The target is a YgiT-type zinc finger domain-containing protein, and the sequence used here may be a single domain of it.

Target sequence: MMPFTQCPVCSGELAEKQVEKLLRGGCHTAMICVPAEVCLHCGERLYSQDIVRRFEQIRTKLQRQEVSEFQPLGQSFRVAESGLTYDHA

The binder is a 92-residue minibinder that starts as: MSEEEELRAGLMWLVDLAEEMKARAISRGEDASIERKLVSAARRAAKGGSREAFEEAMEIIEELGDDDDDLVQQFKITVKGAKRKLRKMEES

A model of the two together, with the target as the first chain:
Amino acid sequence: MMPFTQCPVCSGELAEKQVEKLLRGGCHTAMICVPAEVCLHCGERLYSQDIVRRFEQIRTKLQRQEVSEFQPLGQSFRVAESGLTYDHA
Amino acid sequence: MSEEEELRAGLMWLVDLAEEMKARAISRGEDASIERKLVSAARRAAKGGSREAFEEAMEIIEELGDDDDDLVQQFKITVKGAKRKLRKMEES
Repeated sequence: MMPFTQCPVCSGELAEKQVEKLLRGGCHTAMICVPAEVCLHCGERLYSQDIVRRFEQIRTKLQRQEVSEFQPLGQSFRVAESGLTYDHA
Repeated sequence: MSEEEELRAGLMWLVDLAEEMKARAISRGEDASIERKLVSAARRAAKGGSREAFEEAMEIIEELGDDDDDLVQQFKITVKGAKRKLRKMEES
């Protein structure tokens, strides 16, 4: 149960929304849609404790490269230090 | 819900988040001494709501600060909310 009825940052109205969360672990990124309380004024997101625990579980799987049950979305790239080129695939 | 009940709930939430950070560090085989200090400060804040305990907790969490760390971010947000409610109650 969330402990706040108003945004703890700016006192704005909170509304429950489904939000996309990106989680990074090791060289992987995963996306999950979860409910959050979102401030309609400043956009701050509040997650329940069980959702935060799920984020940590997912990050651990990513760090261990245990991603076989995840659905691939695409690729991420690292840009080389000496070259900023715009020739991307 | 009264302001006191919301403050109390926020303070208990801080303790829960700090305990999760400690458990996470231990499960990773990391040194958890910073997280233990955070748990101690959160529990003192939850018991009496002292300004000193809040400030100590905030200093510790800023040392850990990482935008990609959801536990750290949730803790910071919860501290901000609890401090604001305490200030509001002191003004009335």

The site spans the target's N-terminal loop from Met1 to Ser11, strand residues including Lys21, Glu44 and Leu46, the loop residues Tyr47 and Ser48, and a helix face running from Gln49 to Arg59. The binder meets it mainly with helices 1 and 4. All the structures and binding effects described here are computed predictions, and none has been measured in a laboratory. Each design is made from the best one so far, called the working design, and compared with it.

## Design 1: positions 13 and 70

Mutating tryptophan 13 to threonine and aspartate 70 to tryptophan is predicted to weaken binding greatly. In the starting binder, Trp13 on helix 1 lies against the target's Met2, Pro3, Ser48 and Gln49, while Asp70 on helix 4 forms salt bridges with the target's Lys21 and Arg59. The variant cannot be placed reliably on the target. Losing either the broad aromatic surface or the charge pairing could be responsible, and the starting sequence remains the working design.

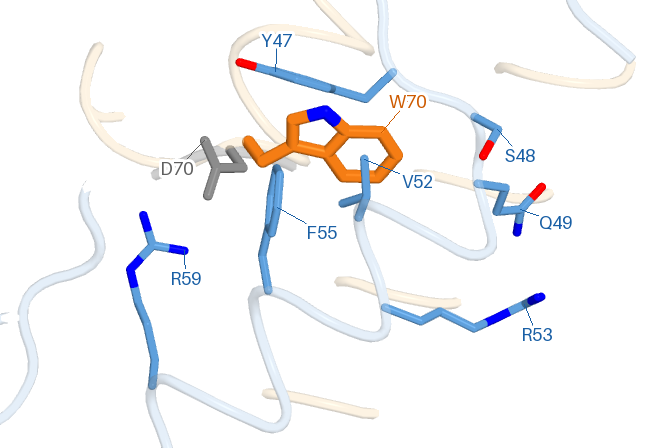
Aspartate 70 to tryptophan, overlaid on the earlier pose, with the old side chain gray, the new one orange and target residues, including Val52, Phe55 and Arg59, blue. Dashes in these pictures mark polar contacts in a single prediction; only those that persist from model to model count as bonds in the text.

## Design 2: position 74

With glutamine 74 to serine, the design is expected to be a weaker binder. Gln74, on helix 4, hydrogen bonds to the backbone of the target's Tyr47 and rests against that residue and Val52. Serine is probably too short to do the same, although there is no dependable pose to show it. The mutation is set aside.

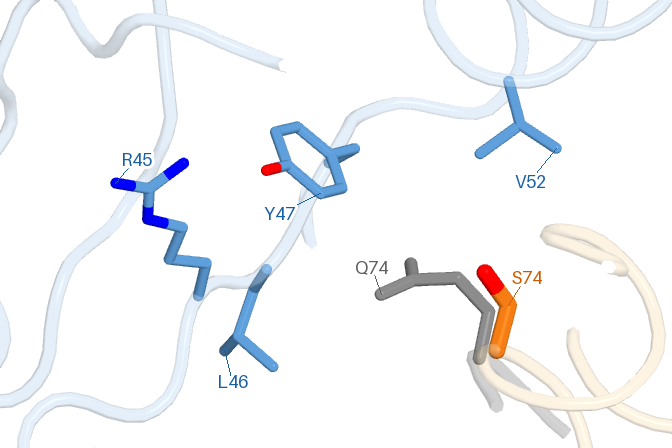
Glutamine 74 to serine, near the target's Leu46, Tyr47 and Val52.

## Design 3: position 82

Alanine 82 to leucine leaves predicted binding about the same. Both side chains only graze the target's Phe4 from helix 4, so the extra hydrophobic bulk appears to find little to cover. The working design keeps alanine.

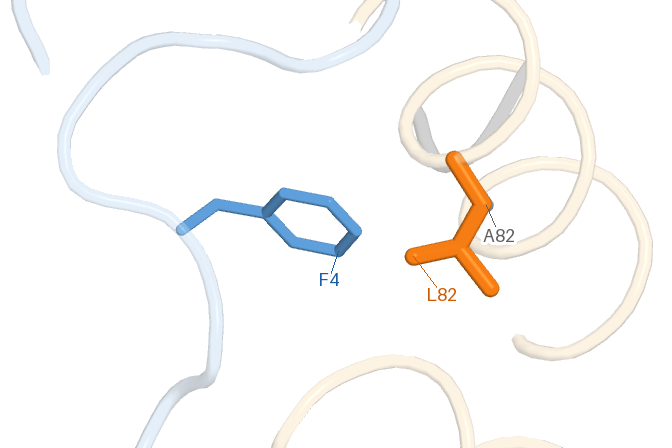
Alanine 82 to leucine, beside the target's Phe4.

## Design 4: positions 1 and 74

Methionine 1 to arginine, combined with glutamine 74 to serine, is predicted to stabilize the complex. The binder's N-terminal methionine has no consistent partner, whereas Arg1 hydrogen bonds to the backbone of the target's Met2 and Pro3. Ser74 gives up the bond to the target's Tyr47 and only brushes Val52, and the binder's Trp13 gains contact with the target's Met1.

Since Ser74 alone is unfavorable, the gain points to Arg1, whose guanidinium group is well suited to donating hydrogen bonds to exposed loop carbonyls. Both mutations enter the working design.

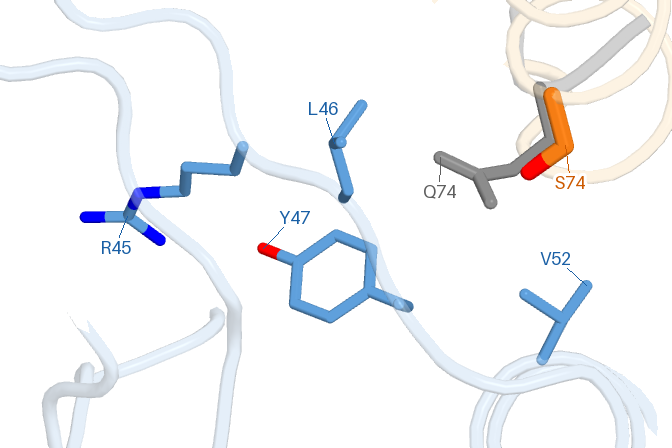
Glutamine 74 to serine, with the target's Arg45, Leu46, Tyr47 and Val52.

## Design 5: positions 20 and 82

The design carrying glutamate 20 to lysine and alanine 82 to leucine is predicted to bind more weakly. Glu20, on helix 1, forms a salt bridge with the target's Arg53. Lys20 hydrogen bonds to the target's Gln49 but brings a positive charge close to that arginine.

Leu82 now sits against the target's Phe4, and the binder's Trp13 gains a backbone hydrogen bond with the target's Gln49. However, binder residues Arg1, Gln6's predecessor Glu6 and Ala9 lose contacts with the target's Pro3 or Thr5. The charge reversal is the likelier cause, given that Leu82 alone makes little difference in design 3. Neither mutation is kept.

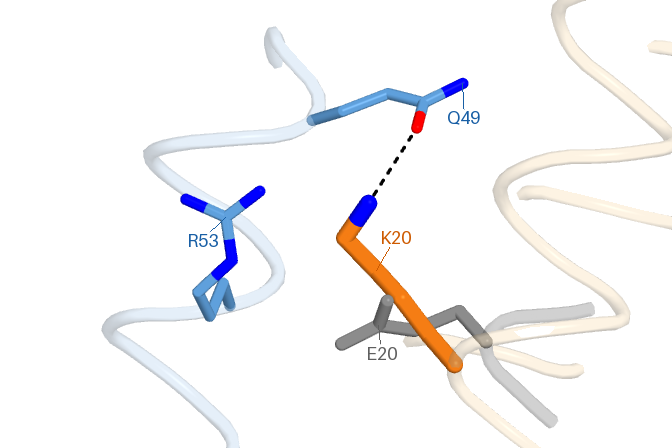
Glutamate 20 to lysine, near the target's Gln49 and Arg53.

## Design 6: position 81

Glycine 81 to serine is predicted to destabilize the complex severely. Gly81 lies on helix 4, in faint contact with the target's Phe4 and Pro8. No trustworthy pose emerges for the variant, but the helix may pass so close to the target's loop that even a small side chain crowds it. Glycine stays.

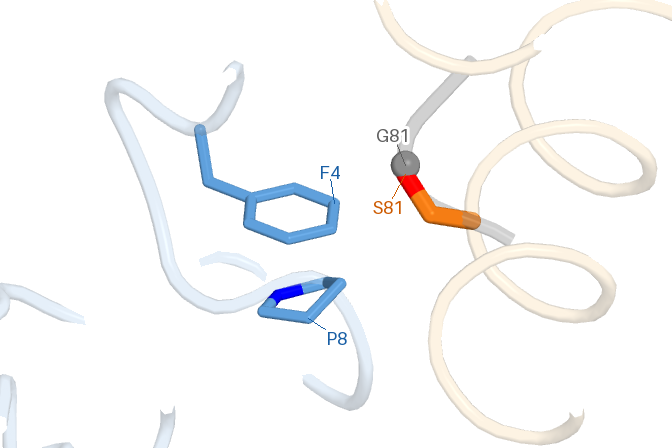
Glycine 81 to serine, with the target's Phe4 and Pro8.

## Design 7: position 28

Changing arginine 28 to histidine has no clear effect on predicted binding. Arg28, on helix 1, forms a salt bridge with the target's Glu56, while His28 merely skims the target's Thr60. The bridge seems dispensable, perhaps because the binder's Arg24 also pairs with that glutamate. The working design is unchanged.

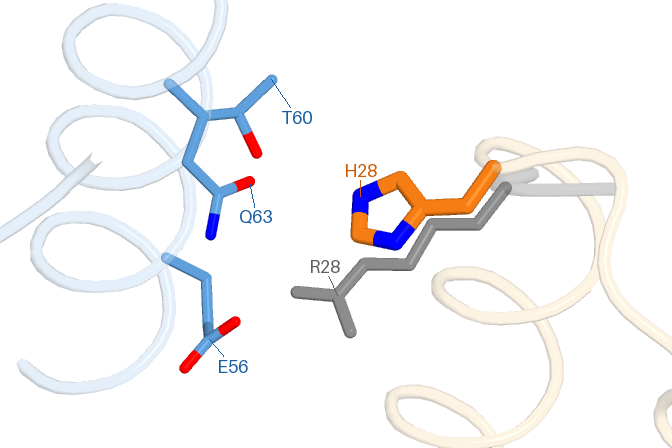
Arginine 28 to histidine, near the target's Glu56, Thr60 and Gln63.

## Design 8: positions 6 and 82

Glutamate 6 to glutamine with alanine 82 to phenylalanine is expected to give a much weaker binder. Glu6, early in helix 1, lies against the target's Thr5 and hydrogen bonds to its backbone and side chain. Ala82 hardly reaches the target's Phe4. The variant has no reliable placement, so this design alone cannot distinguish the lost charge from the added aromatic ring. It is not carried forward.

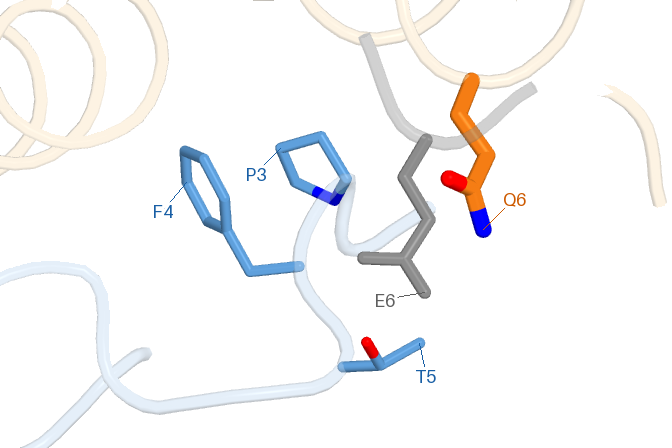
Glutamate 6 to glutamine, beside the target's Pro3, Phe4 and Thr5.

## Design 9: positions 1 and 84

Together, arginine 1 to glutamine and arginine 84 to tyrosine are predicted to weaken binding sharply. Arg1 bonds to the backbone of the target's Met2 and Pro3. Arg84, on helix 4, hydrogen bonds to the target's Val9 backbone and Ser11, and leans on Cys10. The variant's pose is uncertain, but replacing these long hydrogen bond donors plausibly loosens one or both ends of the target's loop. Both arginines stay.

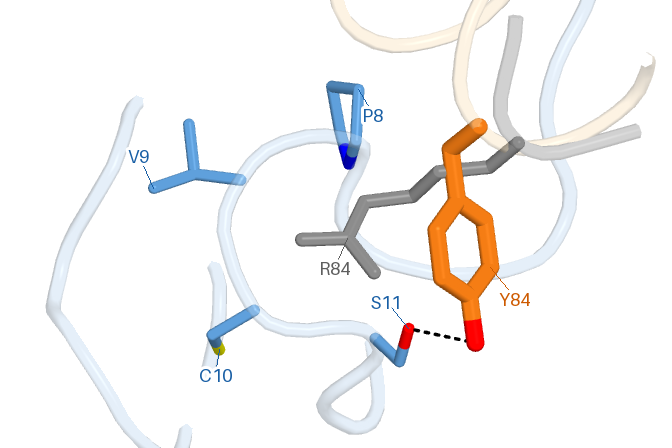
Arginine 84 to tyrosine, with the target's Pro8, Val9, Cys10 and Ser11.

## Design 10: positions 24 and 81

With arginine 24 to asparagine and glycine 81 to tyrosine, the design is predicted to bind far more weakly. Asparagine cannot reproduce the salt bridge from Arg24, on helix 1, to the target's Glu56. Tyrosine adds a large ring near the target's Phe4 and Pro8, where even serine is poorly tolerated. Crowding could be enough to explain the result, but no credible pose is available and both mutations may contribute. Both are dropped.

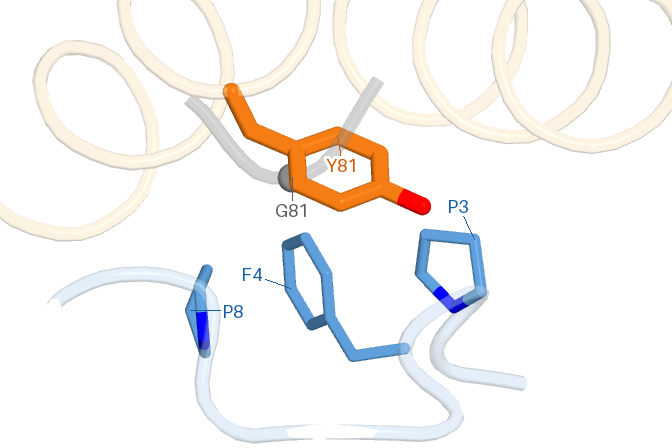
Glycine 81 to tyrosine, near the target's Pro3, Phe4 and Pro8.

## Design 11: positions 16 and 70

Aspartate 16 to threonine plus aspartate 70 to glutamate is predicted to destabilize the complex greatly. Asp16, on helix 1, has only marginal contact with the target's Gln49, whereas Asp70 pairs with the target's Lys21 and Arg59 and rests on Phe55. Glutamate preserves the charge, so its extra length may be a poor fit. That is tentative, since the variant cannot be positioned with confidence and Thr16 is not tested separately. Both aspartates remain.

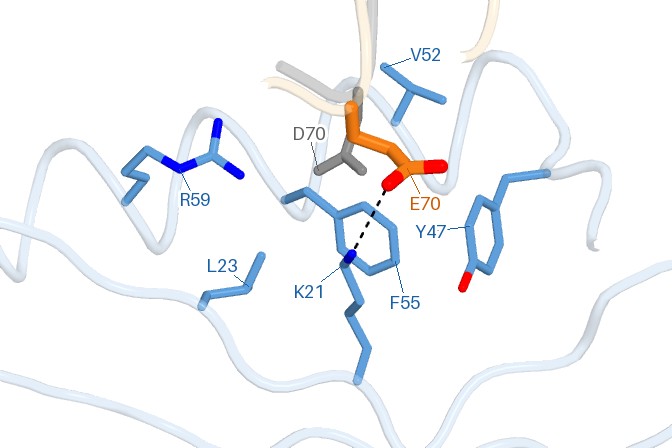
Aspartate 70 to glutamate, among the target's Lys21, Phe55 and Arg59.

## Design 12: position 70

Aspartate 70 to glutamine is predicted to weaken binding. Gln70 hydrogen bonds to the target's Lys21 and lies against Tyr47, Val52 and Phe55, but the salt bridges from this position are gone. The target's Arg59 pairs with the binder's Asp69 instead, and is now near the like charge of the binder's Arg24. The new contacts apparently do not make up for a short acid held between basic residues, and Asp70 is retained.

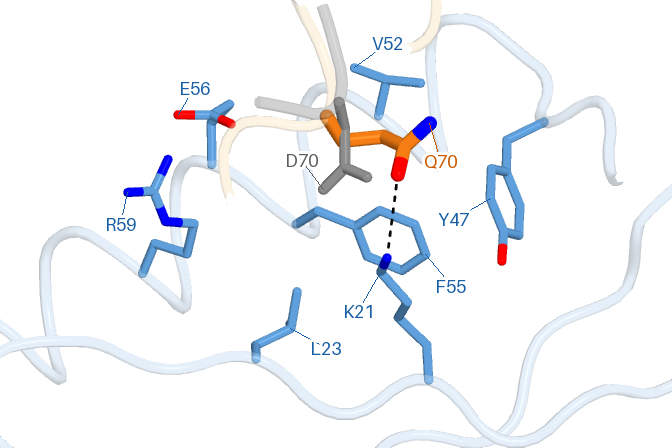
Aspartate 70 to glutamine, with the target's Lys21, Tyr47, Val52, Phe55 and Arg59.

## Design 13: position 24

A weaker binder is expected from arginine 24 to isoleucine. Ile24 still touches the target's Glu56, but offers a hydrocarbon surface in place of a salt bridge. This suggests that charge pairing matters more at binder position 24 than at position 28. The working design keeps Arg24.

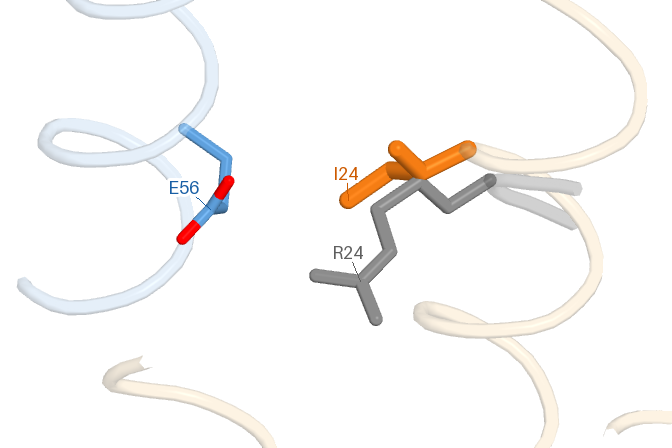
Arginine 24 to isoleucine, beside the target's Glu56.

## Design 14: position 6

On its own, glutamate 6 to glutamine is predicted to strengthen binding. Gln6 preserves the hydrogen bonds and packing with the target's Thr5 and adds contact with Phe4. A neutral amide probably sits more comfortably beside that ring than a carboxylate does. The result also implicates Phe82 in the large loss of design 8, perhaps because a rigid ring does not fit where leucine can. Gln6 joins the working design.

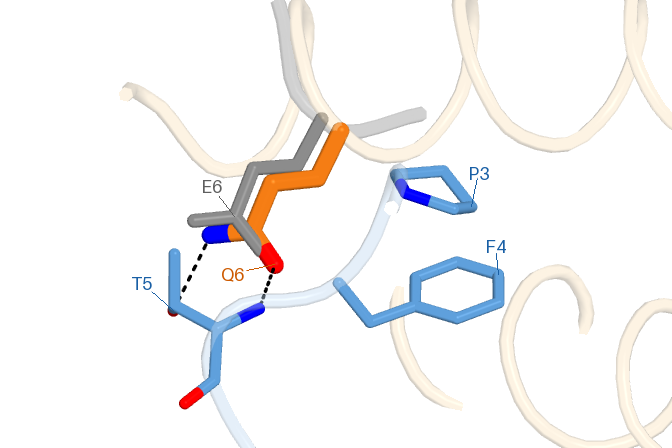
Glutamate 6 to glutamine, with the target's Pro3, Phe4 and Thr5.

## Design 15: positions 69 and 71

The design with aspartate 69 to asparagine and leucine 71 to phenylalanine is predicted to bind more tightly. Asn69, in the loop before helix 4, removes a negative charge near the target's Glu56 and touches it only lightly. Phe71, on helix 4, keeps leucine's contacts with the target's Val52 and Glu56 and extends to Arg53.

Elsewhere, the binder's Trp13 and Asp70 gain backbone hydrogen bonds with the target's Gln49 and Glu56, respectively. The binder loses Glu20's packing against target Arg53, Arg28's salt bridge to target Glu56 and Ile77's contact with target Leu46. Reduced repulsion, broader packing or both could explain the net gain, and both mutations are carried forward.

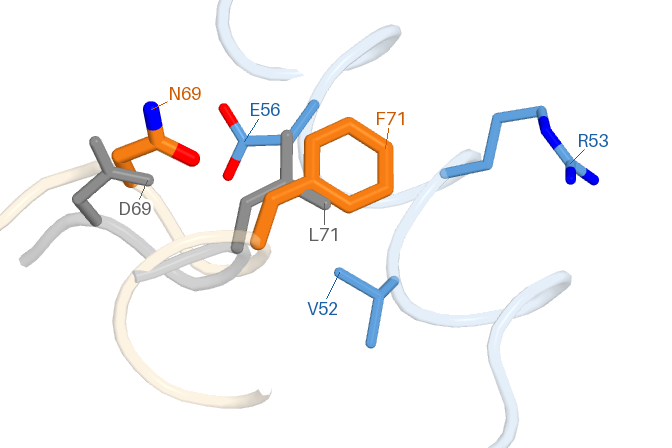
Leucine 71 to phenylalanine and aspartate 69 to asparagine, near the target's Val52, Arg53 and Glu56.

## Design 16: position 20

Glutamate 20 to aspartate is predicted to stabilize the complex. Asp20 keeps the salt bridge with the target's Arg53 and also lies directly against that residue. The shorter acid may allow a snugger fit, and the contrast with lysine in design 5 supports a preference for negative charge here. The working design takes Asp20.

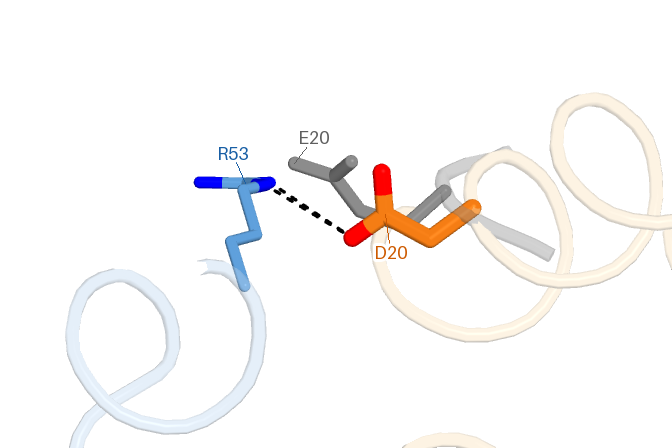
Glutamate 20 to aspartate, beside the target's Arg53.

## Design 17: positions 77 and 84

Isoleucine 77 to proline with arginine 84 to lysine is expected to make a far weaker binder. Ile77 contacts the target's Pro8 and Glu44, and Arg84 hydrogen bonds to the target's Val9 backbone and Ser11. Proline may distort helix 4, while lysine keeps the charge but lacks arginine's spread of hydrogen bond donors. With no reliable pose and neither mutation tested alone, the cause stays open. Neither is adopted.

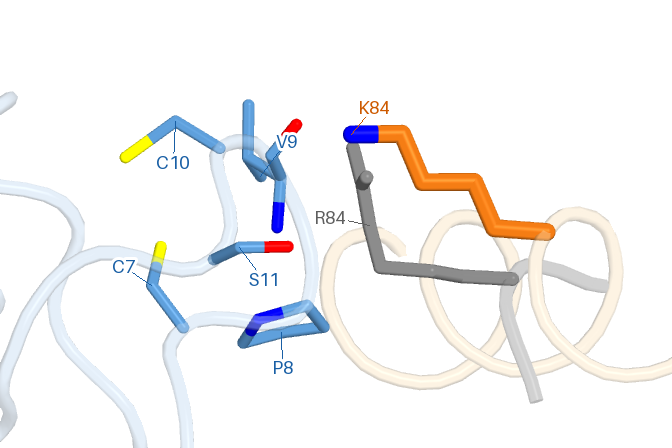
Arginine 84 to lysine, overlaid on the earlier pose, with the target's loop from Cys7 to Ser11.

## Design 18: position 80

Predicted binding is essentially unchanged by lysine 80 to arginine. Either side chain on helix 4 makes only glancing contact with the target's Pro8 and Val9, which suggests a peripheral position. Lys80 stays.

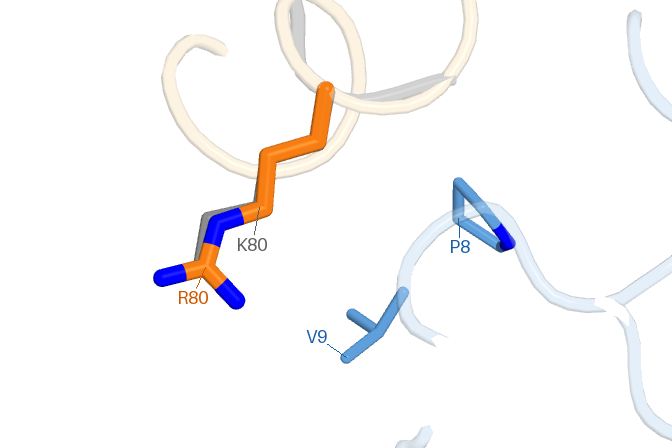
Lysine 80 to arginine, near the target's Pro8 and Val9.

## What the predictions favor

The best overall is design 16: RSEEEQLRAGLMWLVDLAEDMKARAISRGEDASIERKLVSAARRAAKGGSREAFEEAMEIIEELGDDDNDFVQSFKITVKGAKRKLRKMEES

It differs from the start by Arg1, Gln6, Asp20, Asn69, Phe71 and Ser74. It is predicted to bind much more tightly than the starting design, and its interface is modelled with confidence.

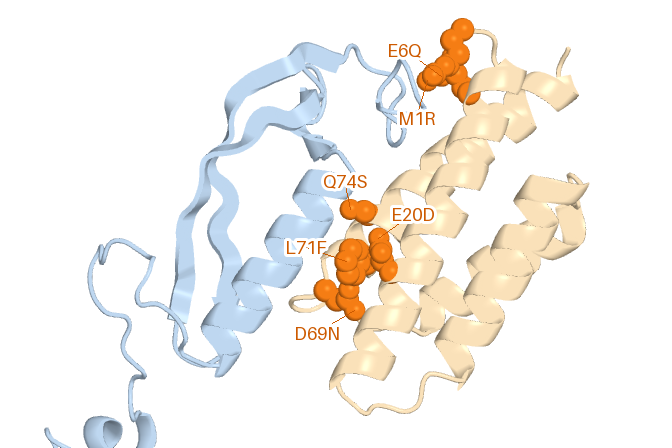
The whole final complex, with the target pale blue, the binder pale orange and the side chains that differ from the start as orange spheres.

Along the target's N-terminal loop, the predictions favor binder side chains that hydrogen bond to exposed backbone: arginine at 1, a neutral amide at 6 and probably arginine at 84. The binder's Ala9, Trp13, Ile77, Thr78 and Lys85 supply packing around them, although none of these is tested alone.

Along the target's helix, they favor complementary charges. The binder does best with aspartate at 20 for target Arg53, arginine at 24 for target Glu56, and aspartate at 70 for target Lys21 and Arg59. A neutral residue at binder position 69 and an aromatic one at 71 are favored as a pair. Ser74 is carried along without evidence of a benefit of its own, and positions 28 and 80 tolerate the mutations tried.

The predictions argue against a positive charge at binder position 20, loss of charge at 24 or 70, and replacing the glycine at 81. Phenylalanine at 82 also looks unfavorable. On the less direct evidence of paired mutations, so do a small residue at 13, a longer side chain at 70 and proline within helix 4.